The surface covered by the binder in this study was largely helical, with a few loops, and mixed hydrophobic side chains with charged ones. It belonged to a Eubacteriales protein annotated as "Transposase and inactivated derivatives", possibly a single domain of it.

Target sequence: MKRKRNFKEQLIQEAQEVGNTLSVARRHGVSPKTLYRWIQDCKHKAWEETAADAKKVTAYIPSPQEFRKMEKENNTLKKLLGEKDLEIAILRDLVKKTRPGFLTE

Starting minibinder, 79 residues: SDSDETLEEIEFFIQEFEQRIQEYEEILQNMLRELDQAQDPGEAEALIRQINIFLQFFLQDLESFRRLILEFLEEQQRR

Predicted complex (target, then binder):
Amino acid sequence: MKRKRNFKEQLIQEAQEVGNTLSVARRHGVSPKTLYRWIQDCKHKAWEETAADAKKVTAYIPSPQEFRKMEKENNTLKKLLGEKDLEIAILRDLVKKTRPGFLTE
Amino acid sequence: SDSDETLEEIEFFIQEFEQRIQEYEEILQNMLRELDQAQDPGEAEALIRQINIFLQFFLQDLESFRRLILEFLEEQQRR
């Protein structure tokens, strides 16, 4: 018989599949702060494992063309990062404006 | 009352995420510095792979936070 995932693992998976952490936390009676922290810990651990594999240096010497492709992808990702950072800044500003009394003089 | 508790939750998420962005930016800058100092193509290739993987991770984390903010804003409209 397969070992069942525990409650924490099930909620993390559901939140990632649905893409809505608040609704999943509420449906299961878990604090949104707690579920958010569980998801972030999970992502960080996954990244650490992937980064360890990427640290392996090989004898393979990429061609100049392969190097340029990797650099181009790197530049594209940096541009996307800047765009996403701006979008998040706009959304944070909107949250501040929805507070009761925030804009009252 | 109810609005204060929800605001405290989203403020917590924003503070936690801002600290995380700062940590990610420091990690990225360190890897970029190492790439600038790389002395052979093998070392440079490994660093570029690490940077690309980190940038993808960073972008995914930013997208998750964007969704969290949108969920909060949608919830406020229903109240």
């Amino acid at each position: 018989m397969k070992r069942k995932r525990n409650f924490k693992e099930q909620l993390i998976q559901e939140a990632q599949e649905v893409g809505n952490t608040l609704s999943v936390a509420r449906r299961h009676g878990v604090s949104p702060k707690t579920l958010y922290r569980w998801i972030q810990d999970c992502k960080h651990k996954a990244w650490e494992e992937t980064a360890a594999d990427a640290k392996k240096v090989t004898a393979y010497i990429p061609s100049p063309q392969e190097f340029r492709k990797m650099e181009k992808e790197n530049n594209t990702l940096k541009k996307l990062l800047g765009e996403k950072d701006l979008e998040i800044a706009i959304l944070r500003d909107l949250v501040k404006k929805t507070r009761p009394g925030f804009l009252t003089e | 009352s109810d609005s204060d508790e929800t605001l405290e939750e989203i403020e917590f998420f924003i503070q936690e995420f801002e600290q995380r962005i700062q940590e990610y930016e420091e990690i990225l800058q360190n890897m970029l510095r190492e790439l600038d100092q790389a002395q052979d193509p093998g070392e440079a290739e490994a660093l570029i792979r690490q940077i690309n993987i980190f940038l993808q991770f960073f972008l995914q984390d930013l997208e998750s936070f964007r969704r969290l903010i949108l969920e909060f804003l949608e919830e406020q409209q229903r109240r």

All structures and effects on binding described here were inferred by computation, not measured.

## Mutant 1: L7A/E16W/E18R/F72L

L7A/E16W/E18R/F72L ranked worse than the starting design. Neither protein could be placed reliably on the target, so no contacts explained the difference.

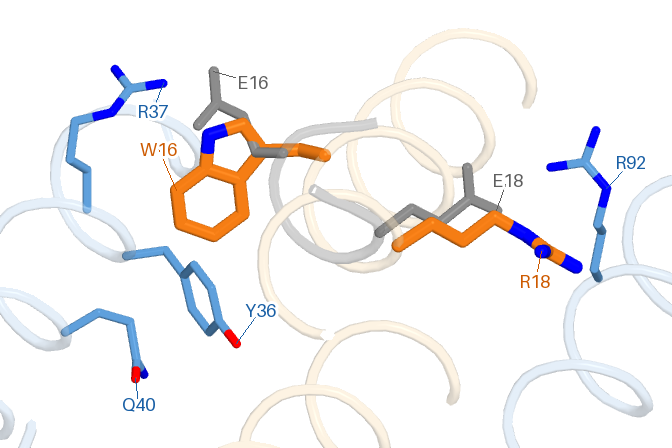
E16W and E18R with target Tyr36, Arg37, Gln40 and Arg92; old side chains are gray, new ones orange and target residues blue. These views use one predicted model apiece and draw its polar contacts as dashes; the text goes by what most predictions agree on, which may be fewer bonds.

## Mutant 2: I14G/R49E/F57Y

Predicted binding was weaker with I14G/R49E/F57Y than at the start. Glycine may have destabilized the binder's first helix, but the binding mode remained unresolved.

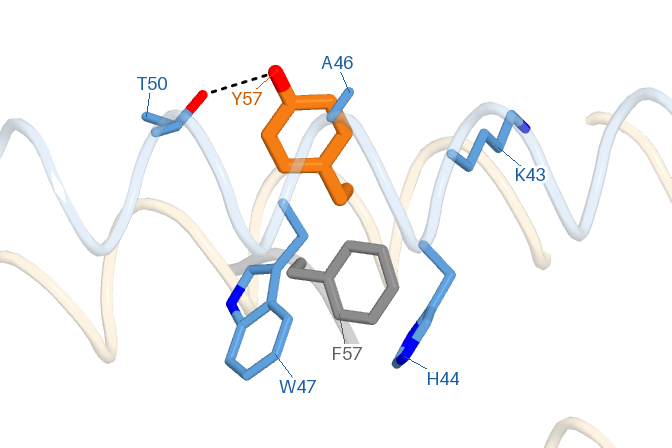
F57Y with target Lys43, Ala46, Trp47 and Thr50.

## Mutant 3: A46V/L59H/Q60N/E63R

A46V/L59H/Q60N/E63R, all in the second helix, was predicted to diminish binding. Again there was no dependable interface to interpret, and the starting design was retained.

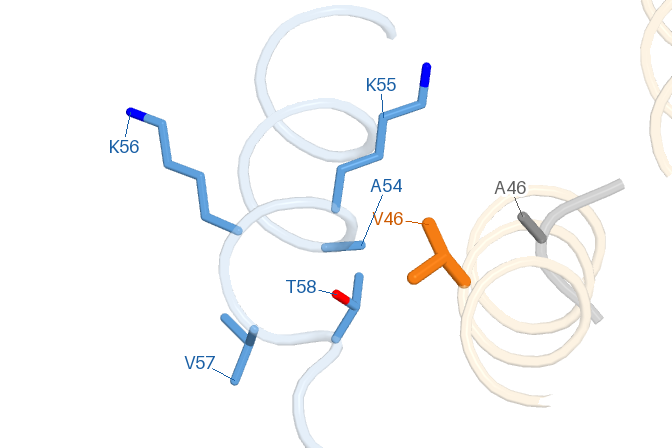
A46V with target residues Ala54 to Thr58.

## Mutant 4: L32F/L55M

L32F/L55M ranked better than the start and became the best design so far. The binder now took a defined position, with Phe32 of its first helix against target Lys78 and Met55 of its second against target Asn74, Leu77, Lys78 and Leu81. A broad ring and a flexible nonpolar chain plausibly fitted this patch more closely than leucines, although their effects were not separated.

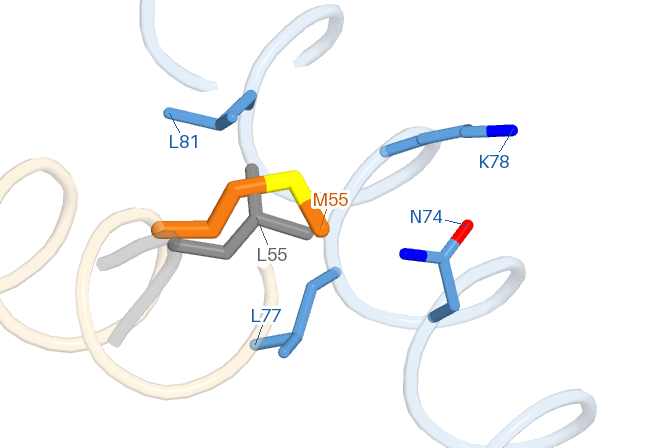
L55M with target Asn74, Leu77, Lys78 and Leu81.

## Mutant 5: L35F/L73V

Adding L35F/L73V was predicted to boost binding, and both substitutions were kept. Binder Leu35 had lacked a steady partner, whereas Phe35 reached target Met70, Glu71 and Asn74, probably burying more surface. Near the end of the second helix, Val73 kept the leucine's contact with target Leu94 and exchanged Val95 for Thr98. The whole binder also shifted, so the gain need not have been local.

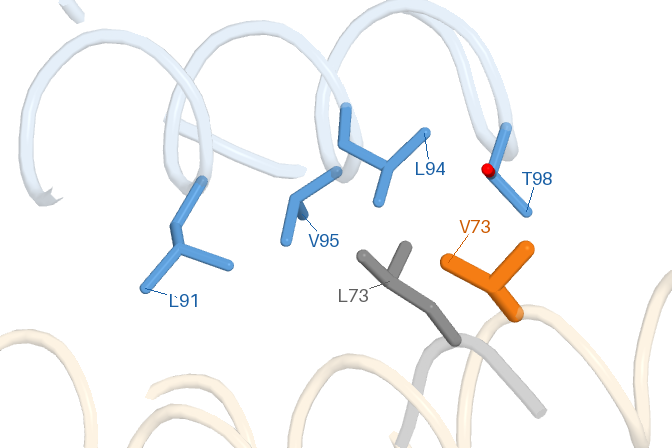
L73V with target Leu91, Leu94, Val95 and Thr98.

## Mutant 6: E16K/F65V

E16K/F65V ranked worse than mutant 5, the best design so far. Binder Glu16 had rested on target Tyr36, and binder Phe65 on target Leu91; neither replacement held a steady contact. Valine was probably too short to reach the leucine, though the charge reversal may also have mattered.

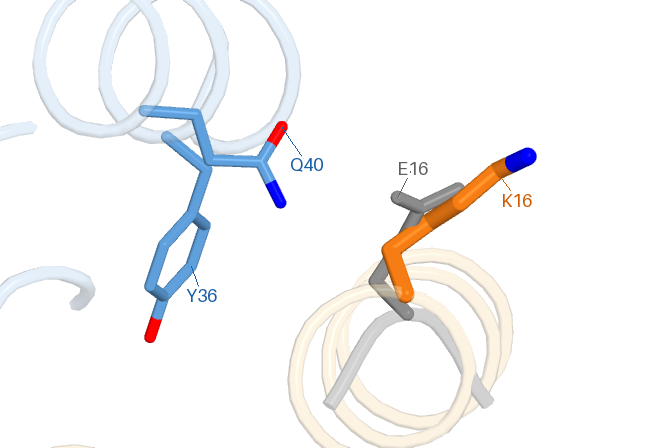
E16K with target Tyr36 and Gln40.

## Mutant 7: E25N/F32W

With E25N/F32W, predicted binding was weaker than for mutant 5. Asn25 removed a binder negative charge from beside target Asp85, in principle a relief. However, where binder Phe32 had covered target Leu77, Lys78 and Leu81, tryptophan met Asn74 and Lys78. Losing the leucines may have outweighed any electrostatic benefit.

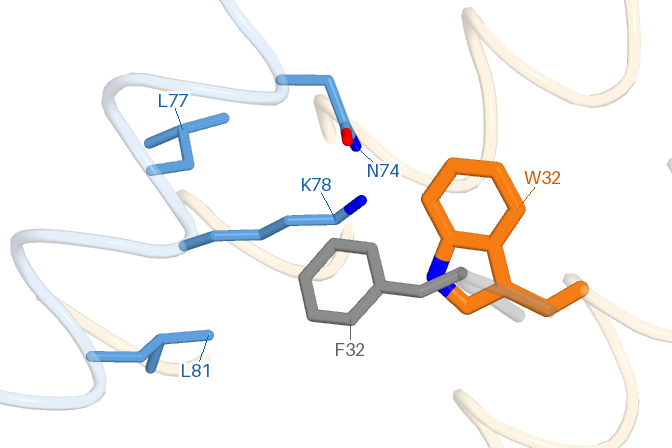
F32W with target Asn74, Leu77, Lys78 and Leu81.

## Mutant 8: F32L/P41A/E45V

F32L/P41A/E45V ranked worse than mutant 5. The binder shifted, and its restored Leu32 only grazed target Lys78. Early in the second helix, Pro41 had lain against target Pro62, but alanine merely brushed target Ile61. Binder Val45 added target Pro62 and Phe67 to the glutamate's contact with Met70, apparently too little to compensate.

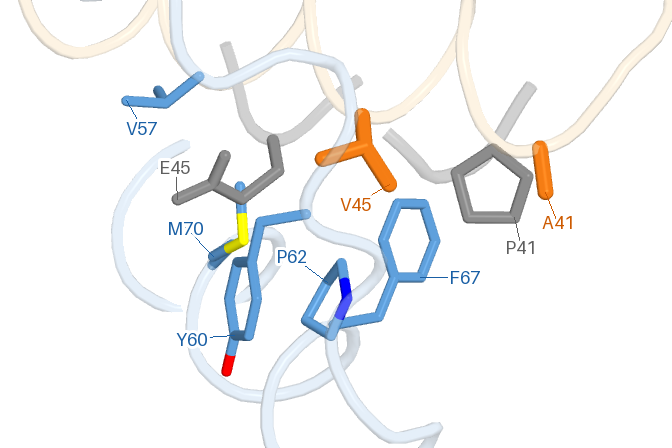
E45V and P41A with target Val57, Tyr60, Pro62, Phe67 and Met70.

## Mutant 9: Q29H/F32M/I48F

Q29H/F32M/I48F was predicted to diminish binding sharply relative to mutant 5, and no reliable placement survived. Binder Gln29 had only skimmed target Leu81, but Phe32 had been well seated, and Ile48 had fitted against target Met70, Glu73 and Asn74. Removing one ring while crowding in another could have disrupted the fit along this target helix.

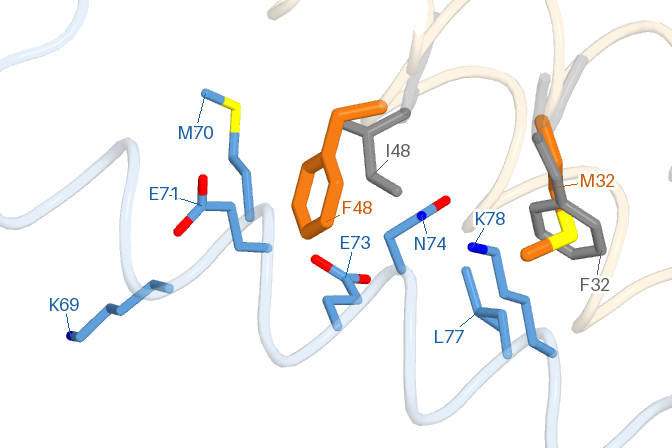
I48F and F32M, superimposed on the earlier design's pose, with target Met70, Glu73, Asn74, Leu77 and Lys78.

## Mutant 10: I48M/L62V/R67N

Predicted binding was stronger with I48M/L62V/R67N, which replaced mutant 5 as the best design so far. Binder Met48 kept the isoleucine's partners, perhaps accommodating them more easily with its unbranched chain. Val62 retained target Ile88 but gave up Lys84 and Glu87. At binder position 67, a hydrogen bond to the target backbone moved from Val18 to Gly19. Elsewhere, binder Glu16 gained a hydrogen bond to target Tyr36. No substitution could be credited alone.

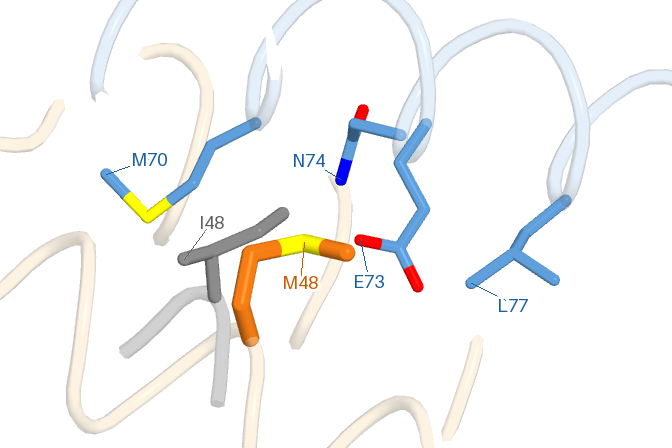
I48M with target Met70, Glu73, Asn74 and Leu77.

## Mutant 11: E16A/E18A/E25Q/E45L

E16A/E18A/E25Q/E45L ranked far worse than mutant 10, and its position on the target became uncertain. Among the binder's glutamates, Glu16 had hydrogen-bonded to target Tyr36, Glu18 had formed a salt bridge with target Arg92, and Glu45 had leaned on target Tyr60 and Met70. Only Glu25 had faced a like charge. Neutralizing them together probably discarded interactions that helped orient the binder.

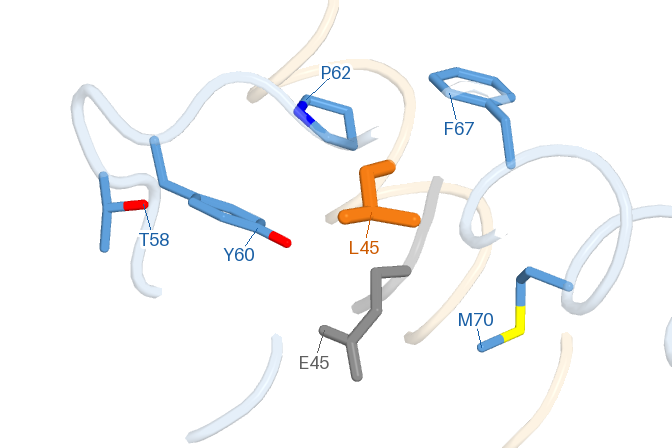
E45L with target Tyr60, Pro62, Phe67 and Met70.

## Mutant 12: E11Q/F12M/F35Y/F57L

E11Q/F12M/F35Y/F57L gave weaker predicted binding than mutant 10. Neutral Gln11 lost the binder's salt bridge to target Arg99 and its contact with Phe102, while Met12 scarcely reached target Lys33, the former ring's partner. Binder Tyr35 no longer touched target Glu71, and position 57 traded target Lys43 for Trp47. New contacts, including a salt bridge from binder Glu16 to target Arg37, seemingly did not offset the losses.

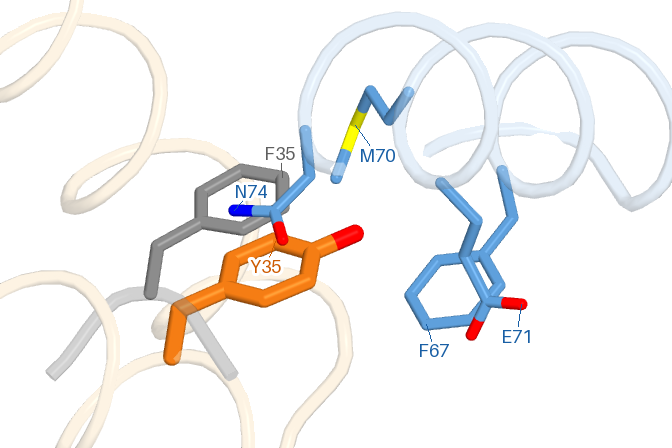
F35Y with target Phe67, Met70, Glu71 and Asn74.

## Mutant 13: E63R/E71M

E63R/E71M ranked better than mutant 10 and was carried forward. Binder Arg63 stayed against target Gly19 and added a hydrogen bond to the backbone of target Gln16, while position 71 remained peripheral. Arginine can donate to a backbone carbonyl as glutamate cannot, a plausible source of the gain. E63R had also appeared in the lower-ranking mutant 3, but with other substitutions and no defined interface.

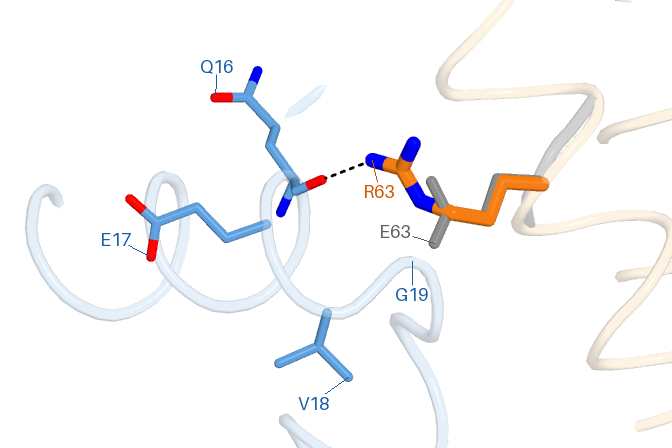
E63R with target Gln16, Glu17, Val18 and Gly19.

## Mutant 14: Q50K/F72Y

Q50K/F72Y left predicted binding essentially unchanged, so mutant 13 remained the best design so far. Binder position 50 moved from target Thr50 to Trp47. Tyr72 kept target Thr98 and Arg99 but lost the phenylalanine's hydrophobic partners, Val95 and Phe102. The substitutions may each have been neutral, or may have cancelled.

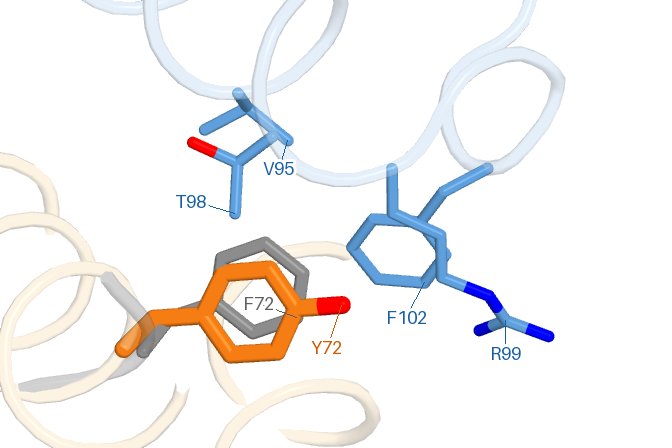
F72Y with target Val95, Thr98, Arg99 and Phe102.

## Mutant 15: F13Y/I21L

F13Y/I21L ranked far worse than mutant 13. In the first helix, Tyr13 retained target Pro32, Lys33 and Tyr36 and added hydrogen bonding to the backbone of Pro32 and Lys33, while Leu21 still met target Ile88. These local contacts did not explain the drop. Losses elsewhere may have contributed, among them binder Glu16's hydrogen bond to target Tyr36 and binder Met55's contact with target Leu81.

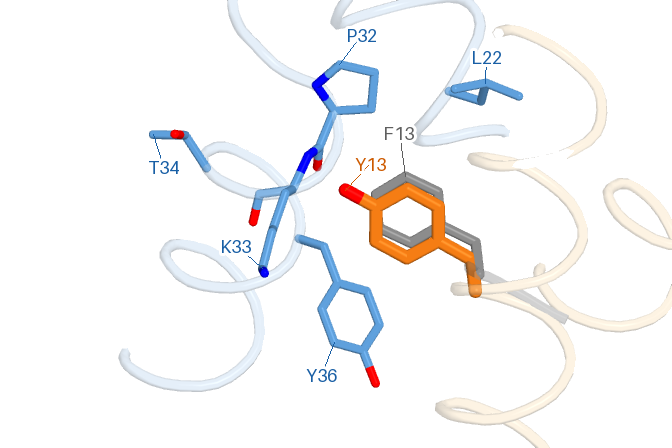
F13Y with target Leu22, Pro32, Lys33 and Tyr36.

## Mutant 16: R20Q/M31L/R49M/Q50K

R20Q/M31L/R49M/Q50K was predicted to boost binding over mutant 13 and was kept. Binder Arg49 had hardly reached target Thr50, whereas Met49 lay along target Asp53, Ala54 and Val57. Binder Lys50 again moved onto target Trp47, now joined by binder Ile53. This added packing apparently outweighed the loss of binder Arg20's hydrogen bond to target Tyr36 and Met31's faint contact with target Trp47.

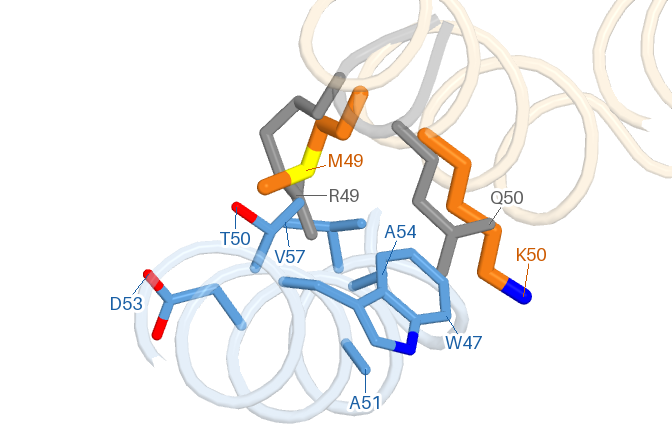
R49M and Q50K with target Trp47, Thr50, Asp53, Ala54 and Val57.

## The final design

Mutant 16 was the best overall and ranked far better than the start. It combined the substitutions of mutants 4, 5, 10, 13 and 16.

Final sequence: SDSDETLEEIEFFIQEFEQQIQEYEEILQNLFREFDQAQDPGEAEALMMKINIFMQFFLQDVRSFRNLILMFVEEQQRR

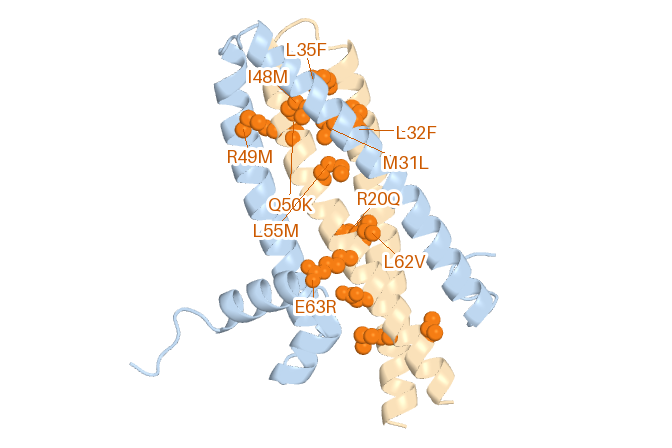
The final complex, with the target pale blue, the binder pale orange and side chains that differ from the start as orange spheres.

## What the target wanted from a binder

The predictions favored a long hydrophobic strip against the target helix running from Met70 to Thr98. The binder supplied phenylalanines at 32, 35, 58, 65 and 72, flexible methionines at 48 and 55, and compact valines at 62 and 73. On the target patch from Lys43 to Val57, they favored the nonpolar surfaces of binder Met49, Ile53, Phe54 and Phe57, along with the long chain of Lys50. Binder Phe13 covered target Pro32, Lys33 and Tyr36.

The favored polar groups had specific partners. Binder acids at 9, 11, 18, 36 and 61 paired with target Arg26, Arg99, Arg92, Lys78 and Lys43, respectively, and binder Arg63 and Asn67 hydrogen-bonded to the target backbone at Glu17 and Gly19.

The predictions disfavored mutants that replaced binder Phe32, put a ring at 48, shortened Phe65 or neutralized paired glutamates, and even the conservative-looking F13Y/I21L. Because substitutions always came in groups, and some interface positions were never varied, each single-position preference remained an inference.